Designing a minibinder against CheX

The starting design was a helical minibinder of 77 residues, modelled against the bacterial chemotaxis protein CheX. All structures and binding outcomes described here came from computation rather than experiment.

Target sequence: MGLNGNIHERELRAFIEATVHFFGHTTGTPPNIGTPFLRDSEEEFYTYTGVIGISGERRGCVYFSAEPEMLREILRAEGEPDLSHDALCDLVGEIANTISGNVRRELGNRFMIAVPVVLEGKPERLRLPEQVRAYVIPVEWRGHRSLLIIALE

Starting binder sequence: MLTTTIILEIYAVLAFIFGEEGMKIFYKIMKEAKKADNEEEAKKVAREVLNEQLESYDLDPDKKKRAKEEIEEILSE

A model of the two together, with the target as the first chain:
């Protein structure tokens, strides 16, 4: 069964695998990956969001959005004493970058990634250009919630 | 200061329509809009910088028109 929208099954699998690898390698505890679904206009972002633009063979954006406590707990697992707002911002950007970079390594060099943009605050919505569809991958780790949103054209 | 919602939506439009050049335009917009004292001034700056940046690149005229229209819709909310 193929996926609806603009993402290929291989790409979706690569993002899932990269996410599982990140959490397992970095923290010693793998996440629970929810069933990916086609984004509607109502998904809820969390407090911290890292955004990475994609160019080259594909064009689009990857978003990683996480609860503050998930980010704090990741820092604790890494032994990091600094749990400030700035540290959480740096981390959410680093996570988005690392996941996307691992996907780039798997999918090829023509899948270029940009420097992450970090945003604090829950956006009310995300409007994408009319013909762009995105997939949402729910990611739960140690009872904390996050989302990976993949919008590729 | 622009809201997180507006920032994400501008980013998406520019990234999808222009790719790498769109991301450069986005950063310039944010750098200048950060200097504004309030949201309405930030929106005014965003419009001005967007127009300046789009004129400085050799970009498809239809794509420029589409980007201006979509971003104006975002800023008018």
């Amino acid at each position: 069964m193929g996926l609806n929208g603009n993402i290929h099954e291989r790409e979706l699998r690569a993002f899932i695998e990269a996410t599982v690898h990140f959490f397992g390698h970095t923290t010693g505890t793998p996440p629970n990956i929810g069933t990916p679904f086609l984004r509607d206009s109502e998904e809820e972002f969390y407090t911290y969001t890292g955004v990475i633009g994609i160019s080259g063979e594909r064009r689009g954006c990857v978003y990683f959005s996480a609860e503050p406590e998930m980010l704090r707990e990741i820092l604790r697992a890494e032994g990091e004493p600094d749990l400030s707002h700035d540290a959480l911002c740096d981390l959410v950007g680093e996570i988005a970058n690392t996941i996307s970079g691992n996907v780039r390594r798997e999918l090829g060099n023509r899948f270029m990634i940009a420097v992450p943009v970090v945003l604090e605050g829950k956006p009310e919505r995300l409007r994408l250009p009319e013909q762009v569809r995105a997939y949402v991958i729910p990611v739960e780790w140690r009872g904390h919630r996050s989302l990976l949103i993949i919008a590729l054209e | 200061m622009l809201t997180t919602t507006i920032i994400l939506e501008i980013y998406a439009v520019l990234a999808f329509i222009f790719g790498e050049e769109g991301m450069k335009i986005f950063y310039k917009i944010m750098k200048e809009a950060k200097k504004a004292d309030n949201e309405e001034e930030a929106k005014k700056v965003a419009r001005e910088v967007l127009n300046e940046q789009l004129e400085s690149y050799d970009l498809d005229p239809d794509k420029k028109k589409r980007a201006k229209e979509e971003i104006e819709e975002i800023l008018s909310e």

The binder's first helix lay across the target's strands and neighbouring loops. Binder T4, I7 and L8 gathered around target L119, while binder Y11 rested on target V51, G53, C61 and V117 and hydrogen-bonded to the G53 backbone. Binder F16 lay between target R59 and P129, and the second helix reached target A114 and V117. Each variant was made from, and compared with, the best design so far, called the parent.

T5K, L8W and Y27L, written as the combined change T5->K, L8->W and Y27->L, produced far looser predicted binding than the parent. Binder T5 and L8 had rested on target P123, and binder Y27 had hydrogen-bonded to the backbone of target V115. The variant could not be placed reliably, so no single mutation could be blamed, and it was discarded.

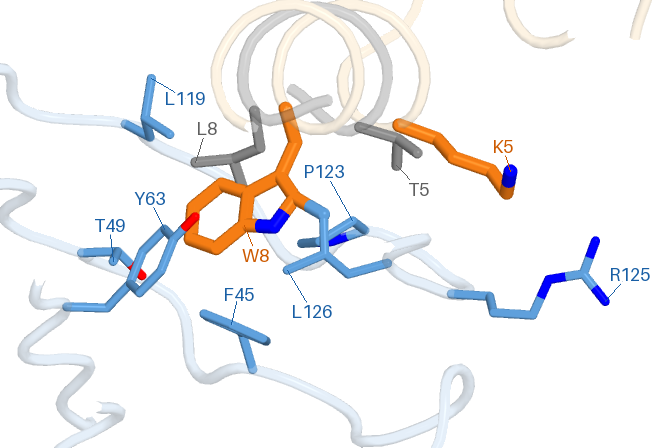
Binder L8->W and T5->K beside target Y63, L119, P123 and R125, with old side chains gray, new ones orange and target residues blue. These views use one predicted model apiece and draw its polar contacts as dashes; the discussion ignores those that don't recur across predictions.

With F16->V in the first helix, predicted affinity rose. The phenylalanine had spread from target R59 and C61 to A151 and E153. Valine touched a smaller patch, target G60, P129 and V132, and kept the backbone hydrogen bond to R59. The ring may have been too bulky to let the helix settle. This variant became the parent.

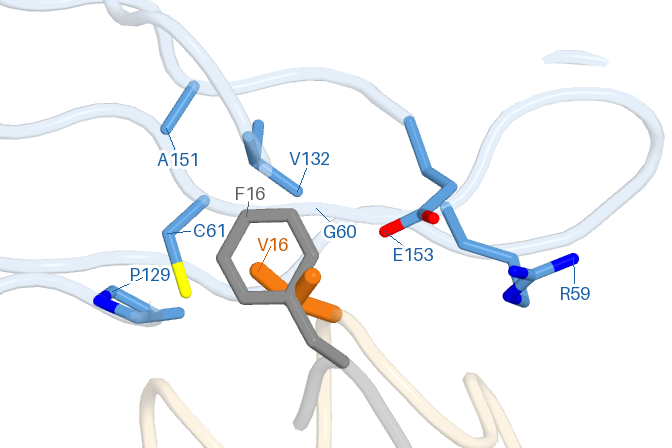
Binder F16->V with target R59, G60, P129 and V132.

When T5->W, I17->N and G19->Y were made together, modelled binding fell sharply. Binder T5 had skirted target P123 and R125, the I17 backbone had bonded to target R59, and the loop residue G19 had lain near target S55. Two large rings may have crowded these sites, but no dependable pose emerged to show it. The parent was kept.

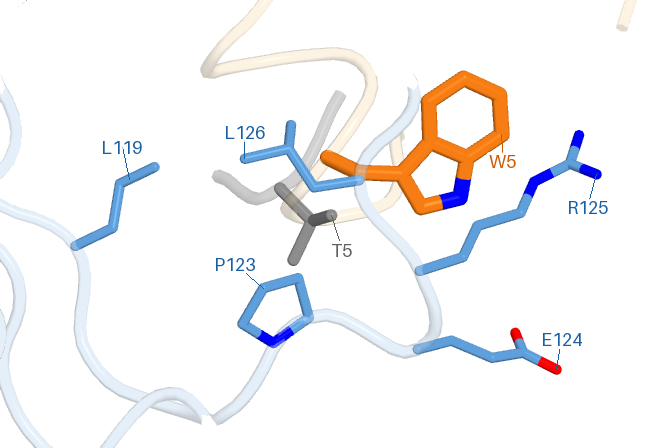
Binder T5->W with target P123, E124 and R125.

For T4->V, near the start of the first helix, predicted binding went up. Threonine had contacted target L119, and valine reached G121 and P123 as well. The two side chains are similar in shape, so replacing a hydroxyl with a methyl probably suited this nonpolar patch. The mutation was carried forward.

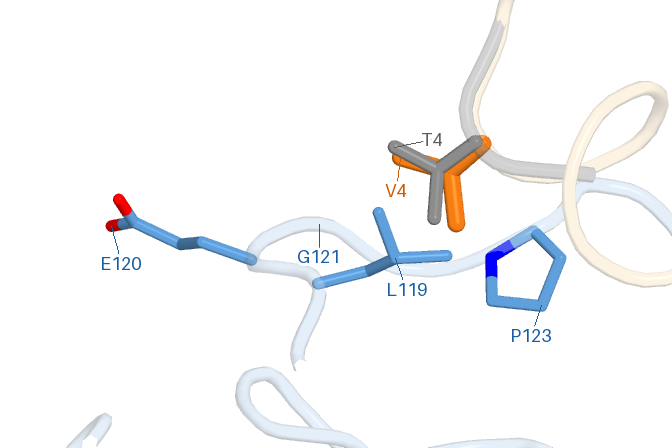
Binder T4->V with target L119, G121 and P123, the parent laid onto the variant's pose.

K63->D in the fourth helix gave predicted binding equivalent to the parent's. The lysine had placed a positive charge near target R59, whereas aspartate made no lasting contact. Binder R66 also lost its salt bridge to target E153, which may have offset any relief from repulsion. Lysine was retained.

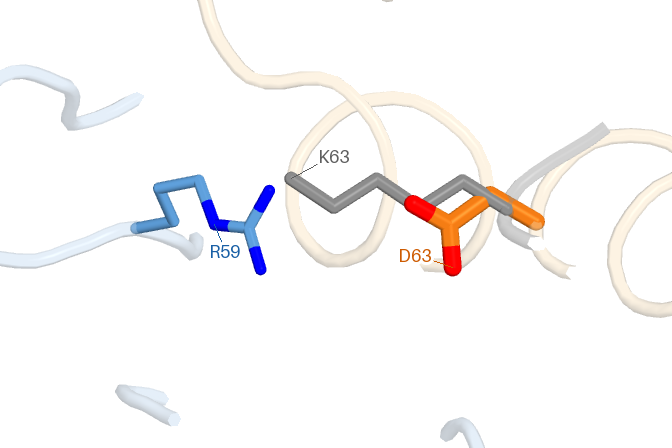
Binder K63->D with target R59.

With V4->R, Y27->M and E70->D, computed affinity dropped steeply. Arginine only brushed target L119, where valine had packed, and methionine lost the tyrosine's contacts with target V115 and V117. Binder residue 70 left target P129 and hydrogen-bonded to Q131, but came near the like charge of E130. Any of these could have contributed, and none was kept.

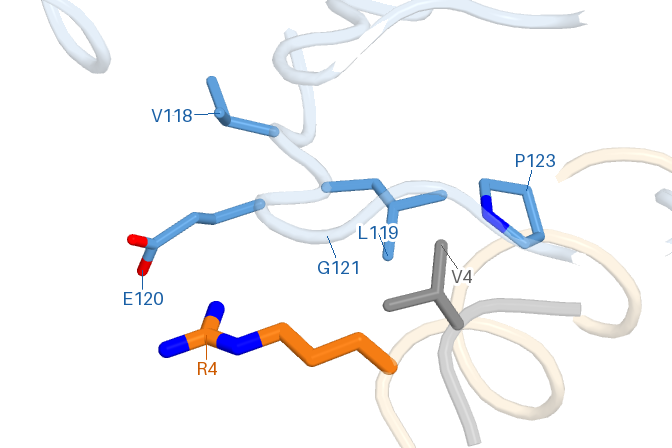
Binder V4->R with target V118, L119, E120 and P123.

When L8->Y, F18->M and E70->D were combined, predicted binding went down. Tyrosine reached target F45 and hydrogen-bonded to T49, but binder V4 lost its hold on target L119 and P123, suggesting that the ring displaced the helix. Binder residue 18 lost its faint contact with target R59, and residue 70 drew back from target P129. The variant was set aside.

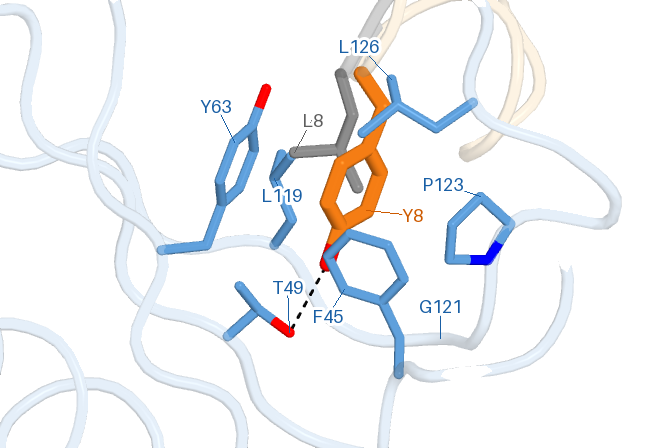
Binder L8->Y with target F45, T49, Y63 and L119.

For I71->V, modelled binding stayed about the same. Neither side chain at this fourth-helix position made a persistent contact with the target, which probably explained the indifference. The parent stood.

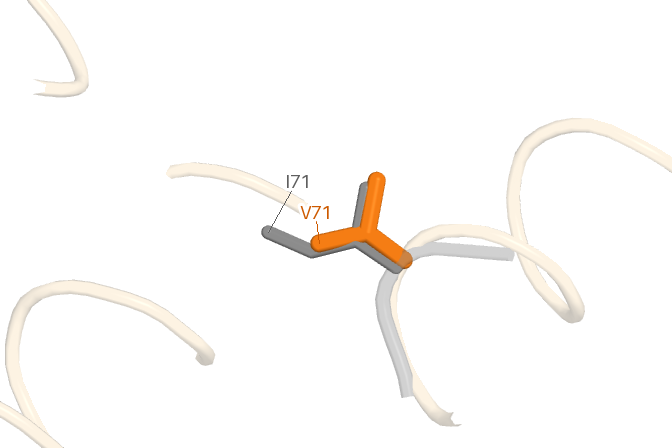
Binder I71->V, with no target residue near enough to draw.

M23->I in the second helix produced much the same predicted binding as the parent. Isoleucine sat more firmly on target G53 and A114, which methionine had only grazed, yet the closer contact brought no clear benefit. The variant was not adopted.

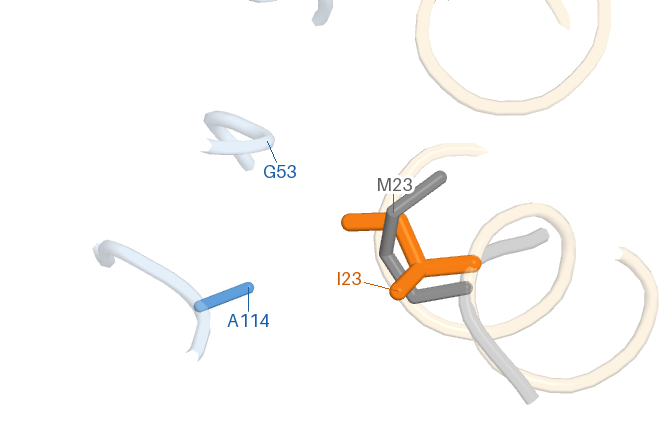
Binder M23->I with target G53 and A114.

With L8->W and E9->Y, expected affinity fell. Tryptophan reached target F45, T49 and L126 but gave up leucine's contact with V51. Tyrosine lay along target R127 to P129 without glutamate's hydrogen bond to the R127 backbone. Binder A15 and I17 also lost contacts, so the added bulk may have shifted the helix. Both mutations were dropped.

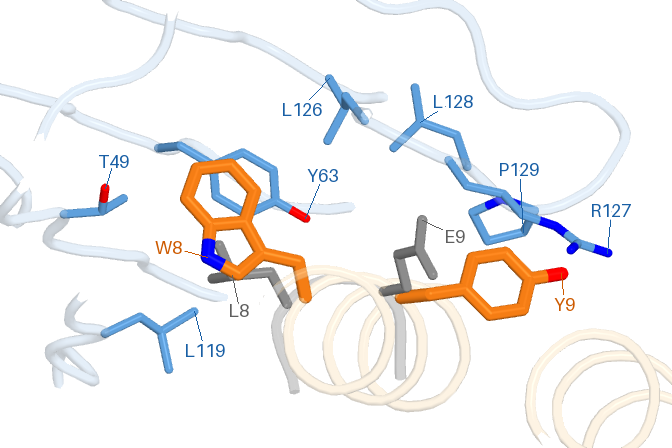
Binder L8->W and E9->Y with target Y63, L119, R127 and P129.

When L8->V was made alone, predicted binding decreased. Valine still touched target Y63, L119 and P123 and added L126, but no longer reached V51. Since the variants with larger rings had also fared worse, leucine appeared to be the best fit tried in this pocket, and it stayed.

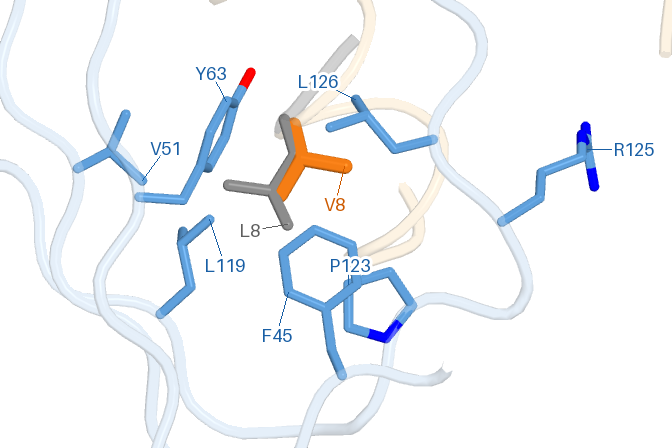
Binder L8->V with target V51, Y63, L119 and P123.

For E20->F, M23->I and R66->Y together, computed binding went up. In the second helix, phenylalanine covered target S55, M112, I113 and A114, where glutamate had merely approached S55, and isoleucine again packed on G53 and A114. In the fourth helix, tyrosine traded arginine's salt bridge with target E153 for packing on E130 and Q131 and a hydrogen bond to Q131. M23->I had been neutral alone, so the aromatic residues were the likelier contributors, though neither was tested separately. All three entered the parent.

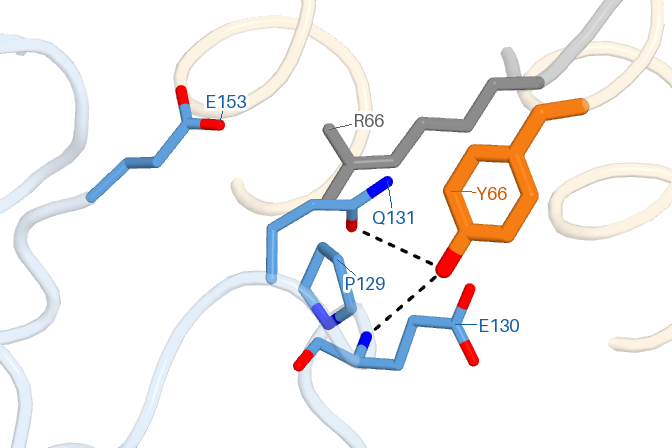
Binder R66->Y with target E130, Q131 and E153.

The reversion V16->F produced looser predicted binding. Phenylalanine regained its broad footprint, including target C61, A151 and E153, but the backbone hydrogen bonds from binder residues 16 and 17 to target R59 disappeared. This supported the inference that the smaller residue let the helix seat better. Valine remained.

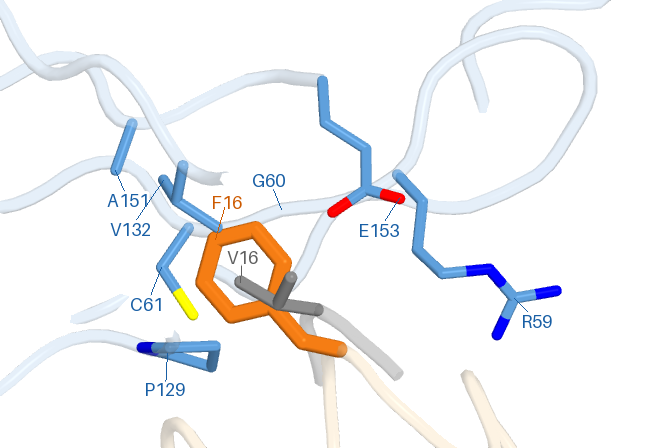
Binder V16->F with target R59, C61, P129 and E153.

With A15->V in the first helix, modelled affinity rose. Alanine had hardly reached target G60 and C61, and valine packed against both. Glycine leaves room on a strand's surface, and the extra methyl groups probably filled it. The mutation was kept, although binder L8 lost contact with target Y63.

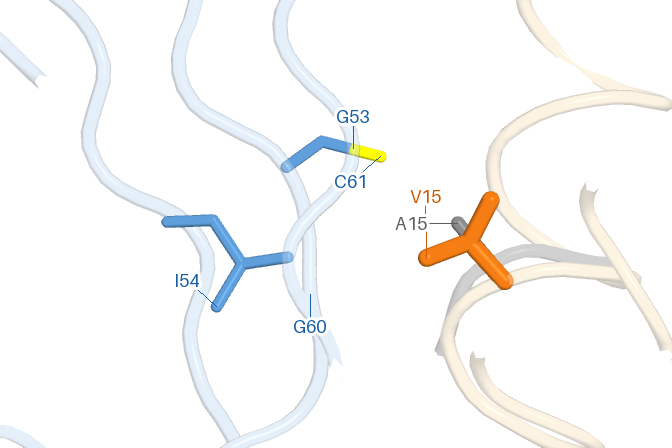
Binder A15->V with target G53, G60 and C61.

When F18->L and E77->F were made together, predicted binding improved. Leucine, like the phenylalanine before it, only grazed target R59. At the binder's C terminus, phenylalanine gave up salt bridges to target R125 and R127 and lay against E124 and R125. Elsewhere, binder L8 regained target Y63, V15 reached target G53, and I17 recovered its backbone bond to target R59. The credit could not be divided, and both mutations were carried forward.

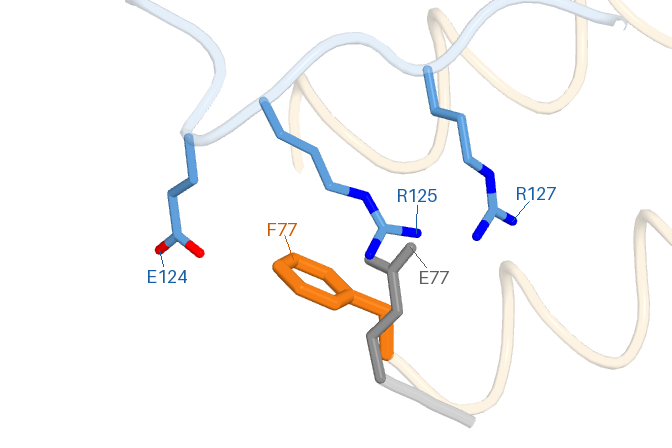
Binder E77->F with target E124, R125 and R127.

For G19->I, expected binding went down sharply. The glycine had sat in the loop between the first two helices, just touching target S55 and R59, and the variant had no trustworthy pose. Together with the earlier variant containing G19->Y, this suggested that the turn needed glycine's small size or backbone freedom. Glycine stayed.

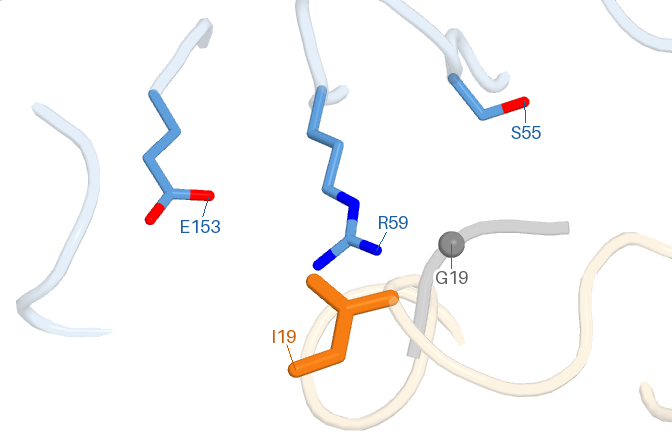
Binder G19->I with target S55, R59 and E153, the variant laid onto the parent's pose.

Y27->A in the second helix left predicted binding about equal to the parent's. Alanine lost both the hydrogen bond to the backbone of target V115 and the packing on V117. These contacts seemed dispensable, so their loss was unlikely to explain the earlier setbacks involving this position. The parent was unchanged.

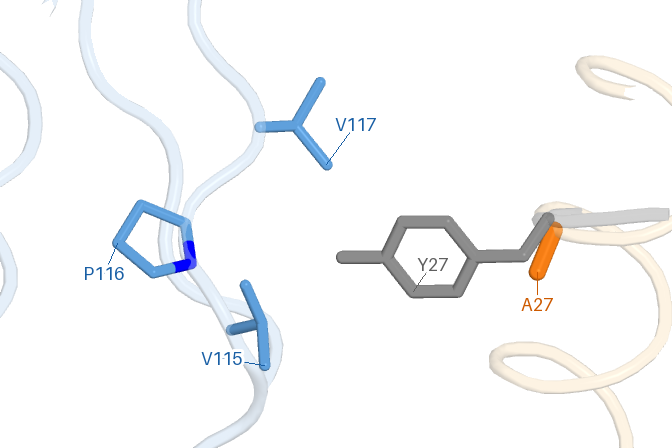
Binder Y27->A with target V115, P116 and V117.

The best design overall carried T4->V, A15->V, F16->V, F18->L, E20->F, M23->I, R66->Y and E77->F. It was predicted to bind far better than the starting design, with a confidently modelled interface.

Final binder sequence: MLTVTIILEIYAVLVVILGFEGIKIFYKIMKEAKKADNEEEAKKVAREVLNEQLESYDLDPDKKKYAKEEIEEILSF

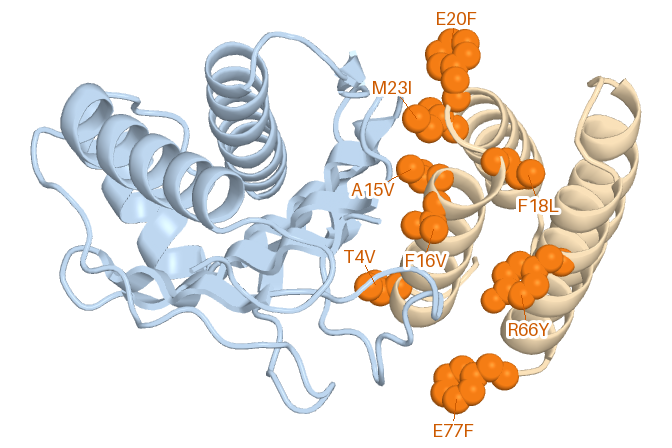
The whole final complex, with the target pale blue, the binder pale orange and side chains that differ from the start as orange spheres.

The predictions favored a first helix fitted closely to CheX with modest nonpolar side chains: valine at binder position 4 and leucine at 8 around target L119 and P123, valine at 15 over target G60 and C61, and valine at 16 against target P129 and V132. Binder Y11, never varied, remained on the target's strands, while binder T5, E9 and I17 bonded to the target's loops. Aromatic residues were accommodated at the margins, at binder positions 20, 66 and 77, though only tested alongside other mutations. Binder positions 23, 27, 63 and 71 were indifferent to the single changes tried. The predictions argued against a ring at 16, a smaller residue at 8 and a bulky replacement for G19, and less certainly against rings at 8 or arginine at 4.